Engineer: A tryptophan, clustered with two others around a proline from the binder, marks this site on a CULT domain-containing protein from Desulfonatronovibrio.

The target is: MFKTDPSSGSAAESATKNKNQEFTPEDYLICKACSTIITSESLAASINDSHRHVFVNPHGLVFEVRCFSKAMNISGLGPVTSEFSWFPGYSWQAVICAVCDTHLGWSYQSADNEVFFGFISDRLIARSKN

The starting minibinder is: MKKMSVKEVIEEFKKMLKEYYGDEYTEEDDEFLDELEEEYKEEGRESLLYIMYLEFPGYGAPTYLKLMIRERRRQ

In silico complex, binder last:
């Protein structure tokens, strides 16, 4: 029971009542391992007509990937390459949480400088409202 | 079984690169991978080596490592 939280039910209810100046819907997605804010539901994007994609790598690992237009608090791991890209026309780079090094997914960049992020679904969670 | 040492991960990288690139794999690739092990151990970030080994798309791990070697050498 903390000062930041028990009034949240009423604060969340208040947030929805006075929509202009007092409250903003909370739609952040946070790193499951360390709670760092990574992206938000409002930044969800569809790539190749889908927001979600399922891929399998050579080790047999299955990744459900959700696509987003922007992200924060991430770092790239290794170089950018187009080889074996799961999204044709896009180069990729692995991205990790900048705070805890958890592998969160990949950044993708097209030749036209379109950028999106494919995050591994079960490595982000919604920020809890109460 | 699930907990490969960092040294074991590096040896798997060498094996994968030799298998994938055959005669294009050289002593310089060996040296790069040994240096990579040392760098990540010194920084306490060995988990990143596991990410590169296990979680990359396609046959991306061998190709990706080869690109890292080329970019390192251009510096």
């Amino acid at each position: 029971m903390f000062k930041t939280d028990p009034s949240s039910g009423s604060a969340a209810e208040s947030a929805t009542k006075n929509k202009n100046q007092e409250f903003t819907p909370e739609d952040y997605l946070i790193c499951k391992a360390c709670s760092t804010i990574i992206t938000s539901e409002s930044l969800a994007a569809s790539i190749n007509d889908s927001h979600r994609h399922v891929f399998v790598n050579p080790h047999g690992l299955v990744f459900e990937v959700r696509c987003f237009s922007k992200a924060m608090n991430i770092s790239g791991l290794g170089p950018v390459t187009s080889e074996f890209s799961w999204f044709p026309g896009y180069s990729w780079q692995a991205v990790i949480c900048a705070v805890c090094d958890t592998h969160l997914g990949w950044s993708y960049q097209s030749a036209d400088n379109e950028v999106f992020f494919g995050f591994i679904s079960d490595r982000l969670i919604a920020r809890s409202k109460n | 079984m699930k907990k490969m040492s960092v040294k074991e991960v590096i040896e798997e990288f060498k094996k994968m690169l030799k298998e994938y690139y055959g005669d294009e794999y050289t002593e310089e690739d060996d040296e790069f991978l040994d240096e990579l092990e040392e760098e990540y151990k010194e920084e306490g970030r060995e988990s990143l080596l596991y990410i590169m080994y296990l979680e990359f798309p396609g046959y991306g791990a061998p190709t990706y490592l080869k690109l890292m070697i080329r970019e390192r050498r251009r510096q």

Analyst: Every structure and binding outcome here is a prediction from a modelled interface, with nothing measured.

Engineer: Binder Y40 grazes target L77, while binder E55 meets target F63, hydrogen-bonds to H103 and forms a salt bridge with R123. Y40->N/E55->P: keep or toss?

Analyst: Toss; predicted binding worsens sharply, with no reliable pose. Proline removes the charge and constrains the loop, a plausible cause, though both substitutions may contribute.

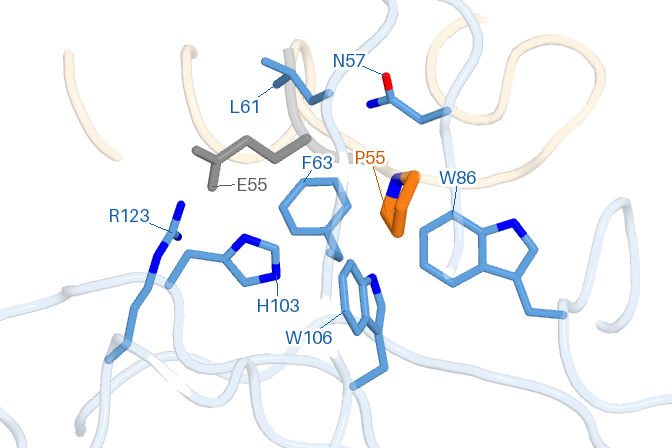
E55->P on the earlier pose, with the old side chain gray, the new one orange, and target residues including F63, H103 and R123 blue. Here and below, any dashes link polar atoms that lie close in one sampled model; the discussion ignores those that don't recur across predictions.

Engineer: Binder L54 makes a backbone hydrogen bond to target N57. Binder Y64 bonds to the target backbone at L77 and P79 and lies against G78, T81 and W92. If the incumbent acquires L54->I/E55->K/G58->K/Y64->P, which way does binding move?

Analyst: Downward, the prediction says. In a different pose, binder I54 meets target A94, while binder K55 and P64 hold no lasting contact. Lysine may repel target R123, and proline may disrupt the fourth helix.

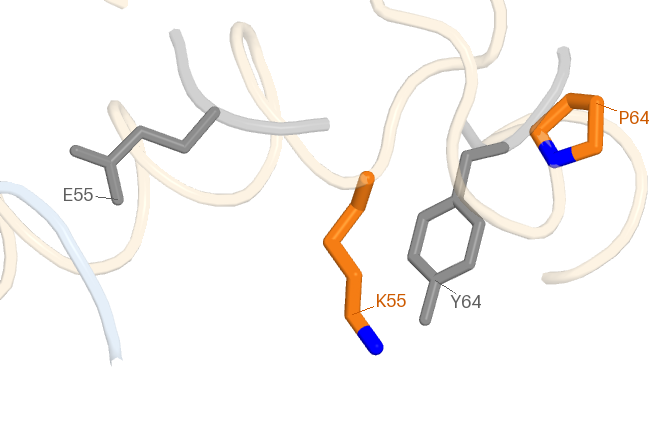
Y64->P/E55->K, with the old binder overlaid on the new pose.

Engineer: Binder P57 nestles among target W86, W92 and W106, and binder T63 hydrogen-bonds to target E83. Is P57->I/T63->I worth it?

Analyst: Not for binding; little change is expected, so the incumbent stays. Binder I57 only brushes target W92, and binder I63 still touches target E83. New contacts, from binder F56 to target H103 and binder E71 to target P79, may offset the losses.

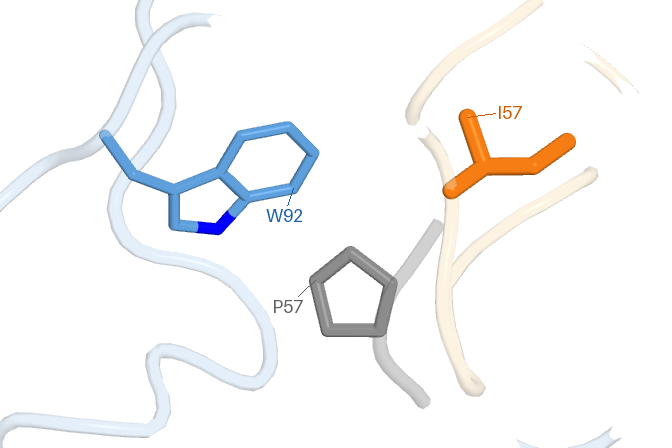
P57->I beside target W92, in the new pose.

Engineer: Binder L48 rests against target L77, I96 and D101, and binder L67 against target T81. Rate L48->I/E55->Q/L67->F/E71->R: helps, hurts or neutral?

Analyst: Hurts badly, as modelled, leaving no dependable pose. Glutamine keeps glutamate's size but cannot form its salt bridge, which may be part of the cost.

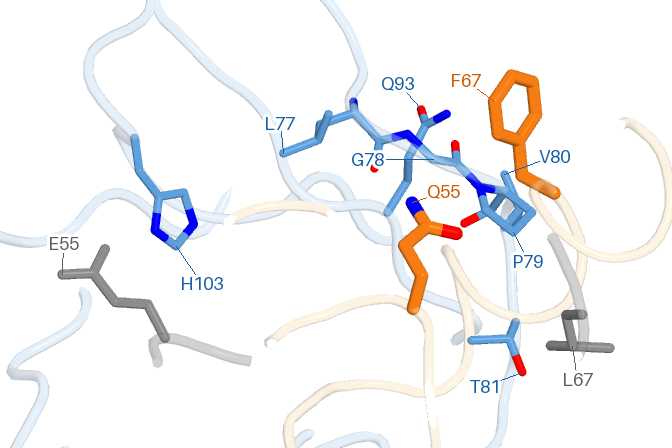
E55->Q/L67->F on the earlier pose, near target P79, T81 and H103.

Engineer: Binder Y53 contacts target H59, and binder Y59 covers target P58 and F84. What does Y53->N/E55->I/Y59->F/T63->R do to affinity?

Analyst: It greatly lowers predicted affinity. The candidate has no trustworthy placement, but isoleucine would be a poor partner for target H103 and R123.

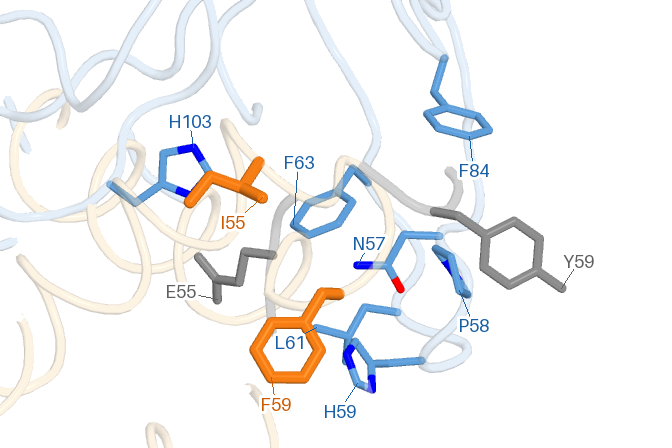
E55->I/Y59->F on the earlier pose, near target P58, F63, F84 and H103.

Engineer: Binder G58, in the loop, skims target P58, F84 and W86. L48->M/E55->Q/G58->Y/Y64->N: keep or toss?

Analyst: Toss; computed binding falls steeply, and no clear pose emerges. Losing both the acid and the ring at binder position 64 could weaken separate attachment points.

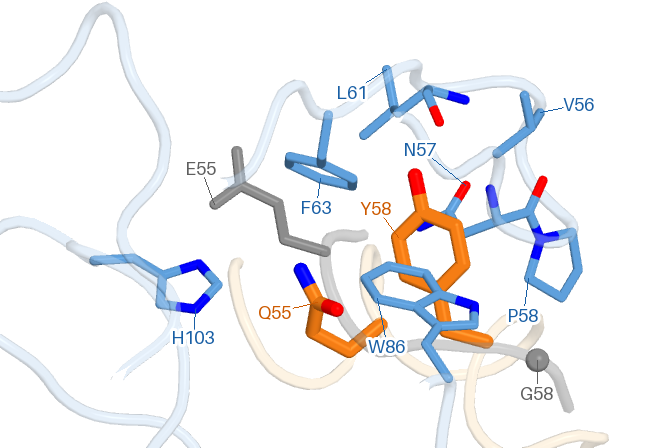
E55->Q/G58->Y on the earlier pose, near target P58, W86 and H103.

Engineer: Binder G60, in the fourth helix, just reaches target F84. With L48->R/L54->T/G60->W/Y64->G, where would binding go?

Analyst: Far downward, by prediction, with the pose unresolved. Glycine strips away the tyrosine's broad contact surface and tends to loosen helices, while tryptophan may crowd its neighbours.

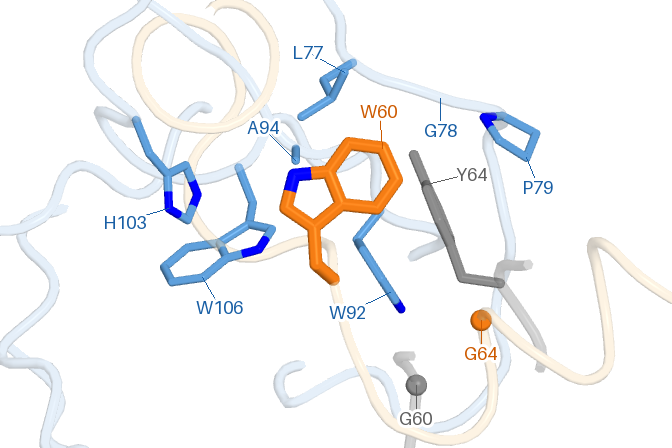
Y64->G/G60->W on the earlier pose, near target L77, P79 and W92.

Engineer: Binder I51, in the third helix, sits against target L77 and H103, and binder L67 meets target T81. Is I51->V/L67->V worth it?

Analyst: Probably not; binding is predicted to fall heavily, and the placement is uncertain. Each side chain loses only one carbon, suggesting that reach or shape matters at one or both positions.

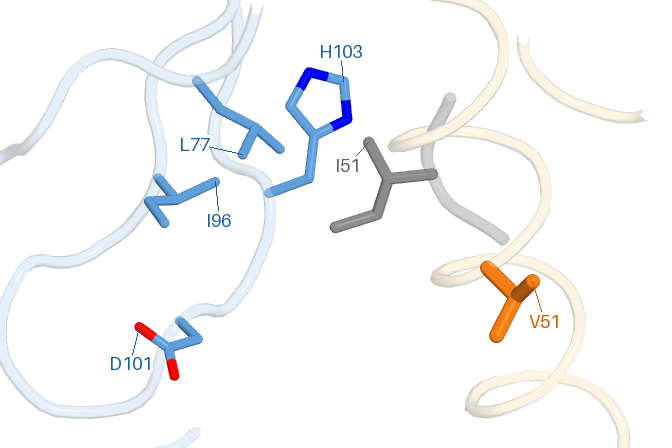
I51->V among target L77, I96, D101 and H103.

Engineer: Binder D23 has no persistent target partner, unlike binder Y59 and Y64. How does D23->E/Y59->F/G60->A/Y64->V rate?

Analyst: It is expected to hurt severely, and gives no convincing pose. Valine cannot supply the tyrosine's hydroxyl or flat ring, making it a reasonable suspect.

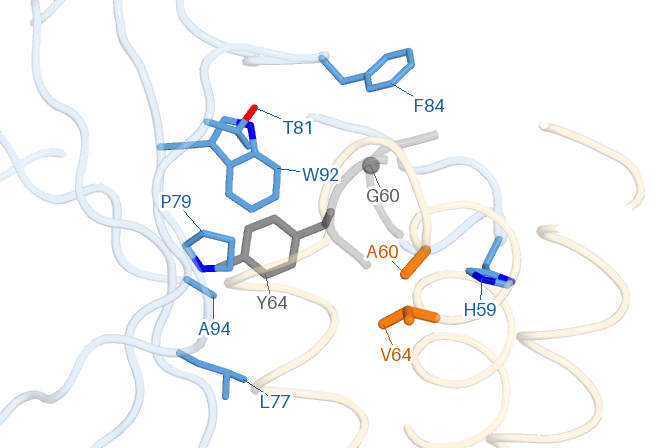
Y64->V/G60->A on the earlier pose, near target L77, P79, F84 and W92.

Engineer: Binder E71 only brushes target P79. What does Y53->M/E55->V/L67->Y/E71->L do to affinity?

Analyst: Modelled affinity drops a long way. There is no firm pose to interpret, although the binder again lacks its acid opposite target R123.

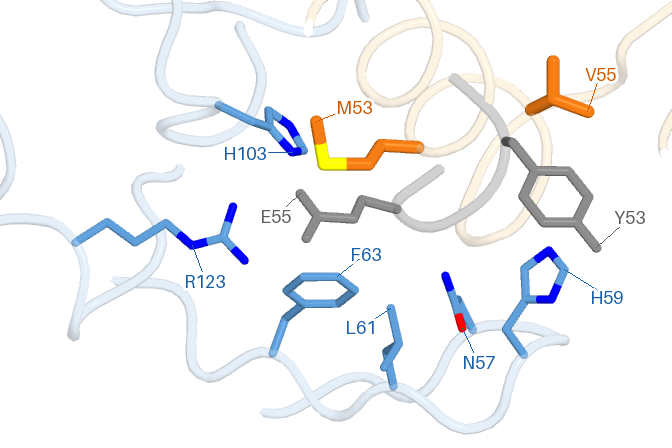
E55->V/Y53->M on the earlier pose, near target H59, H103 and R123.

Engineer: Binder F56 leans on target W92 and A94, with a backbone hydrogen bond to target N57. L54->P/F56->A/Y59->N/E71->I: keep or toss?

Analyst: Toss; predicted binding is much worse, with no settled pose. Proline could distort the backbone facing target N57, and alanine could leave a cavity.

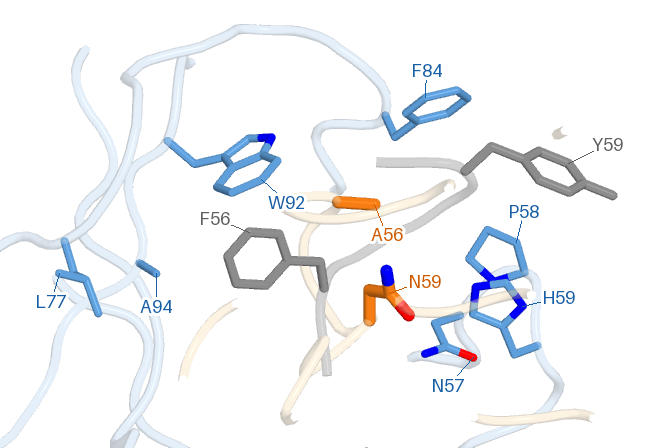
F56->A/Y59->N near target N57, F84, W92 and A94.

Engineer: The incumbent is still the starting design, its F56 against target W92 and A94, its Y59 against target P58 and F84. Which way would F56->L/Y59->N move binding?

Analyst: Strongly upward, by prediction, and this candidate becomes the incumbent. Binder L56 retains target N57 and W92, and binder N59 retains target F84. Binder P57 now also reaches target F84, and binder Y64 gains a hydrogen bond to the backbone of target A94. Smaller side chains may let their neighbours seat better, though neither substitution earns the credit alone.

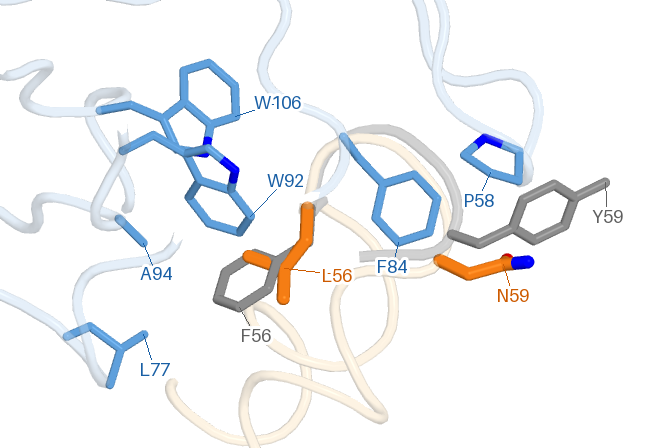
F56->L/Y59->N near target P58, F84, W92 and A94.

Engineer: With binder N59 on target F84 and binder Y64 bonded to the target backbone, is I51->S/E55->F/N59->F/Y64->W worth it?

Analyst: Probably not; a large loss is predicted, without a credible pose. Tryptophan cannot reproduce tyrosine's hydroxyl geometry, and the lost acid and isoleucine may add to the damage.

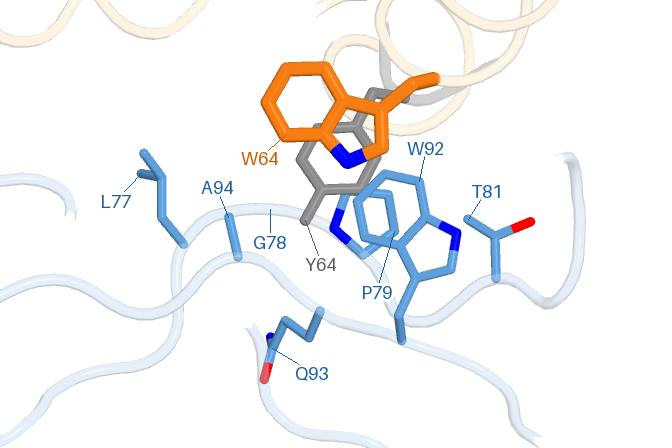
Y64->W near target L77, P79, W92 and A94.

Engineer: Binder K2 has no regular contact. Binder L54, T63 and L67 now lie against target H59, E83 and P79, respectively. Rate K2->Y/L54->F/T63->V/L67->M.

Analyst: It helps predicted binding, and all four substitutions carry forward. Binder F54 keeps target H59 and the bond to N57, while binder Y2 remains unengaged. Binder V63 and M67 keep their partners and both add target T81, which binder Y64 releases. That wider packing may outweigh threonine's lost hydrogen bond.

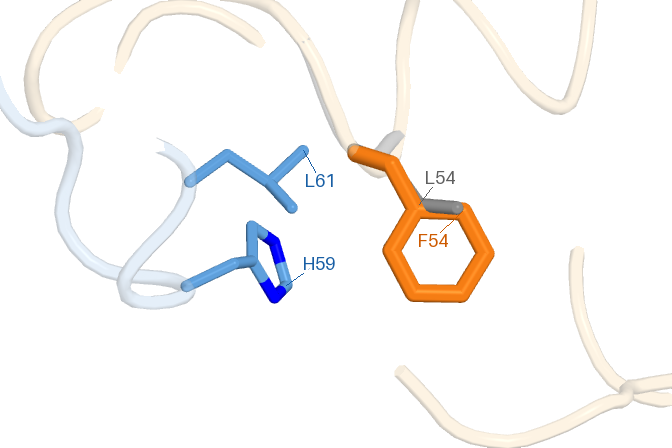
L54->F beside target H59 and L61.

Engineer: Binder L48 and I51 together cover target L77, I96, D101 and H103. What does L48->S/I51->S do to affinity?

Analyst: It lowers computed affinity drastically. Binder S48 hydrogen-bonds to the backbone of target D101, but binder S51 scarcely reaches target H103, and binder Y64 stops packing against target L77. A polar bond apparently cannot replace the hydrophobic cover.

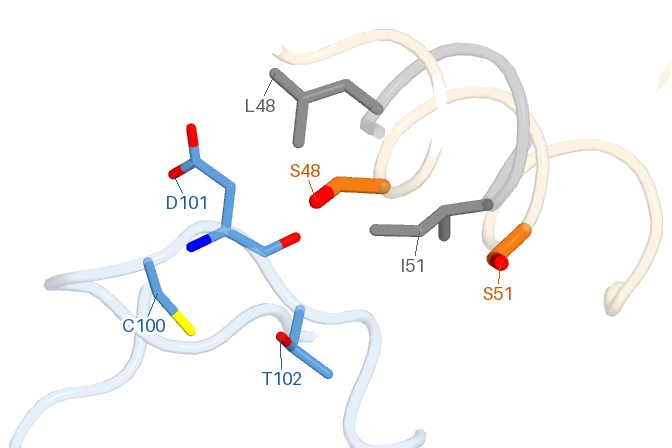
L48->S/I51->S in the new pose, near target C100, D101 and T102.

Engineer: Binder Y40 grazes target L77, and binder Y53, L56 and N59 meet target H59, W92 and F84, respectively. Y40->E/Y53->L/L56->I/N59->L: keep or toss?

Analyst: Toss; expected binding is far weaker. Binder L53 keeps only its backbone bond, binder I56 keeps its partners, and binder L59 trades target F84 for P58. The pose shifts and binder L48 leaves target L77 and I96, which may explain the loss.

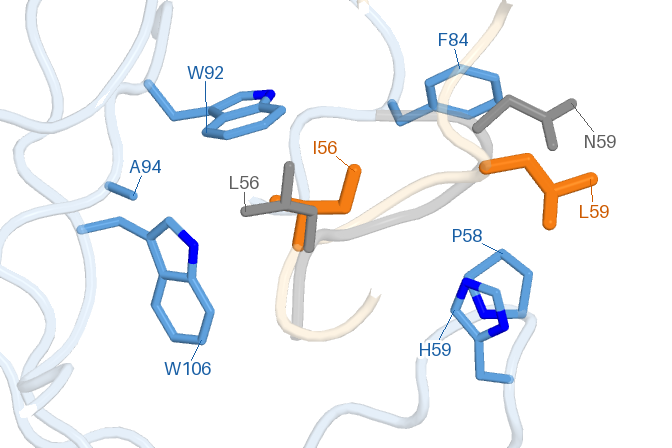
L56->I/N59->L near target P58, F84 and W92.

Engineer: Binder V63 touches target T81 and E83, and binder M67 spans target P79 and T81. Where would V63->T/M67->L take binding?

Analyst: Downward, as modelled, so the incumbent stays. Binder T63 regains its hydrogen bond to target E83, but binder L67 reaches only target P79. This reversal suggests that the valine and methionine contribute as a pair, without separating them.

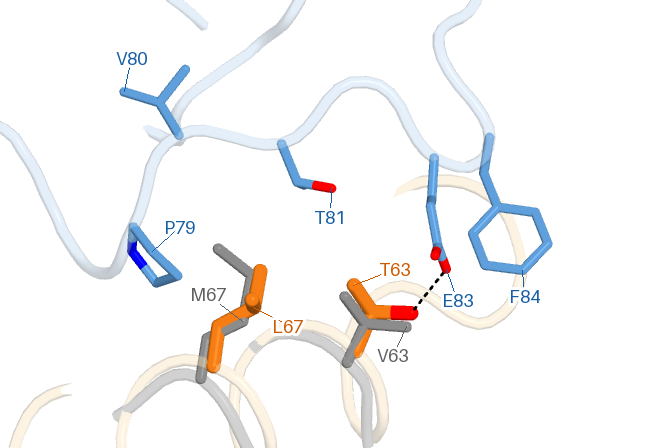
V63->T/M67->L near target P79, T81 and E83.

Engineer: Which design is best overall?

Analyst: The one carrying K2->Y/L54->F/F56->L/Y59->N/T63->V/L67->M, predicted to bind far better than the start: MYKMSVKEVIEEFKKMLKEYYGDEYTEEDDEFLDELEEEYKEEGRESLLYIMYFELPGNGAPVYLKMMIRERRRQ

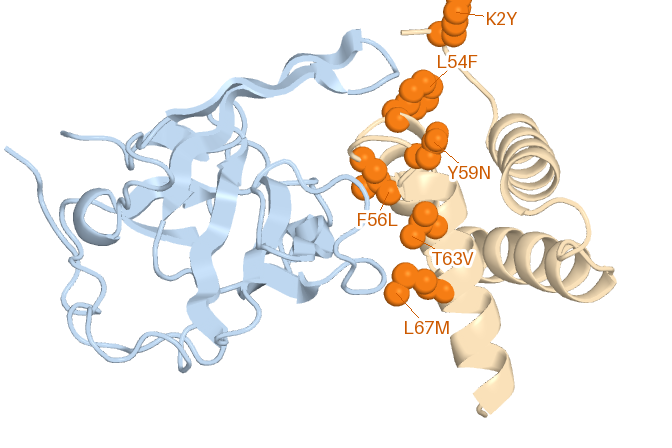
The final complex, with the target pale blue, the binder pale orange and the changed side chains as orange spheres.

Engineer: What does this target want from a binder?

Analyst: The predictions favor hydrophobic binder L48 and I51 over target L77, an acid at binder position 55 facing target H103 and R123, and binder Y64 bonded to the target backbone. The evidence for each comes from combined substitutions.

They also favor backbone hydrogen bonds to target N57 and H59, moderately sized L56 and N59 in the binder's loop, and nonpolar binder V63 and M67 around target T81. Binder P57 fits the tryptophan cluster, though isoleucine is tolerated there alongside T63->I. They disfavor candidates that shrink the hydrophobic pair, remove the acid, replace binder Y64 or put proline into the contacting helices.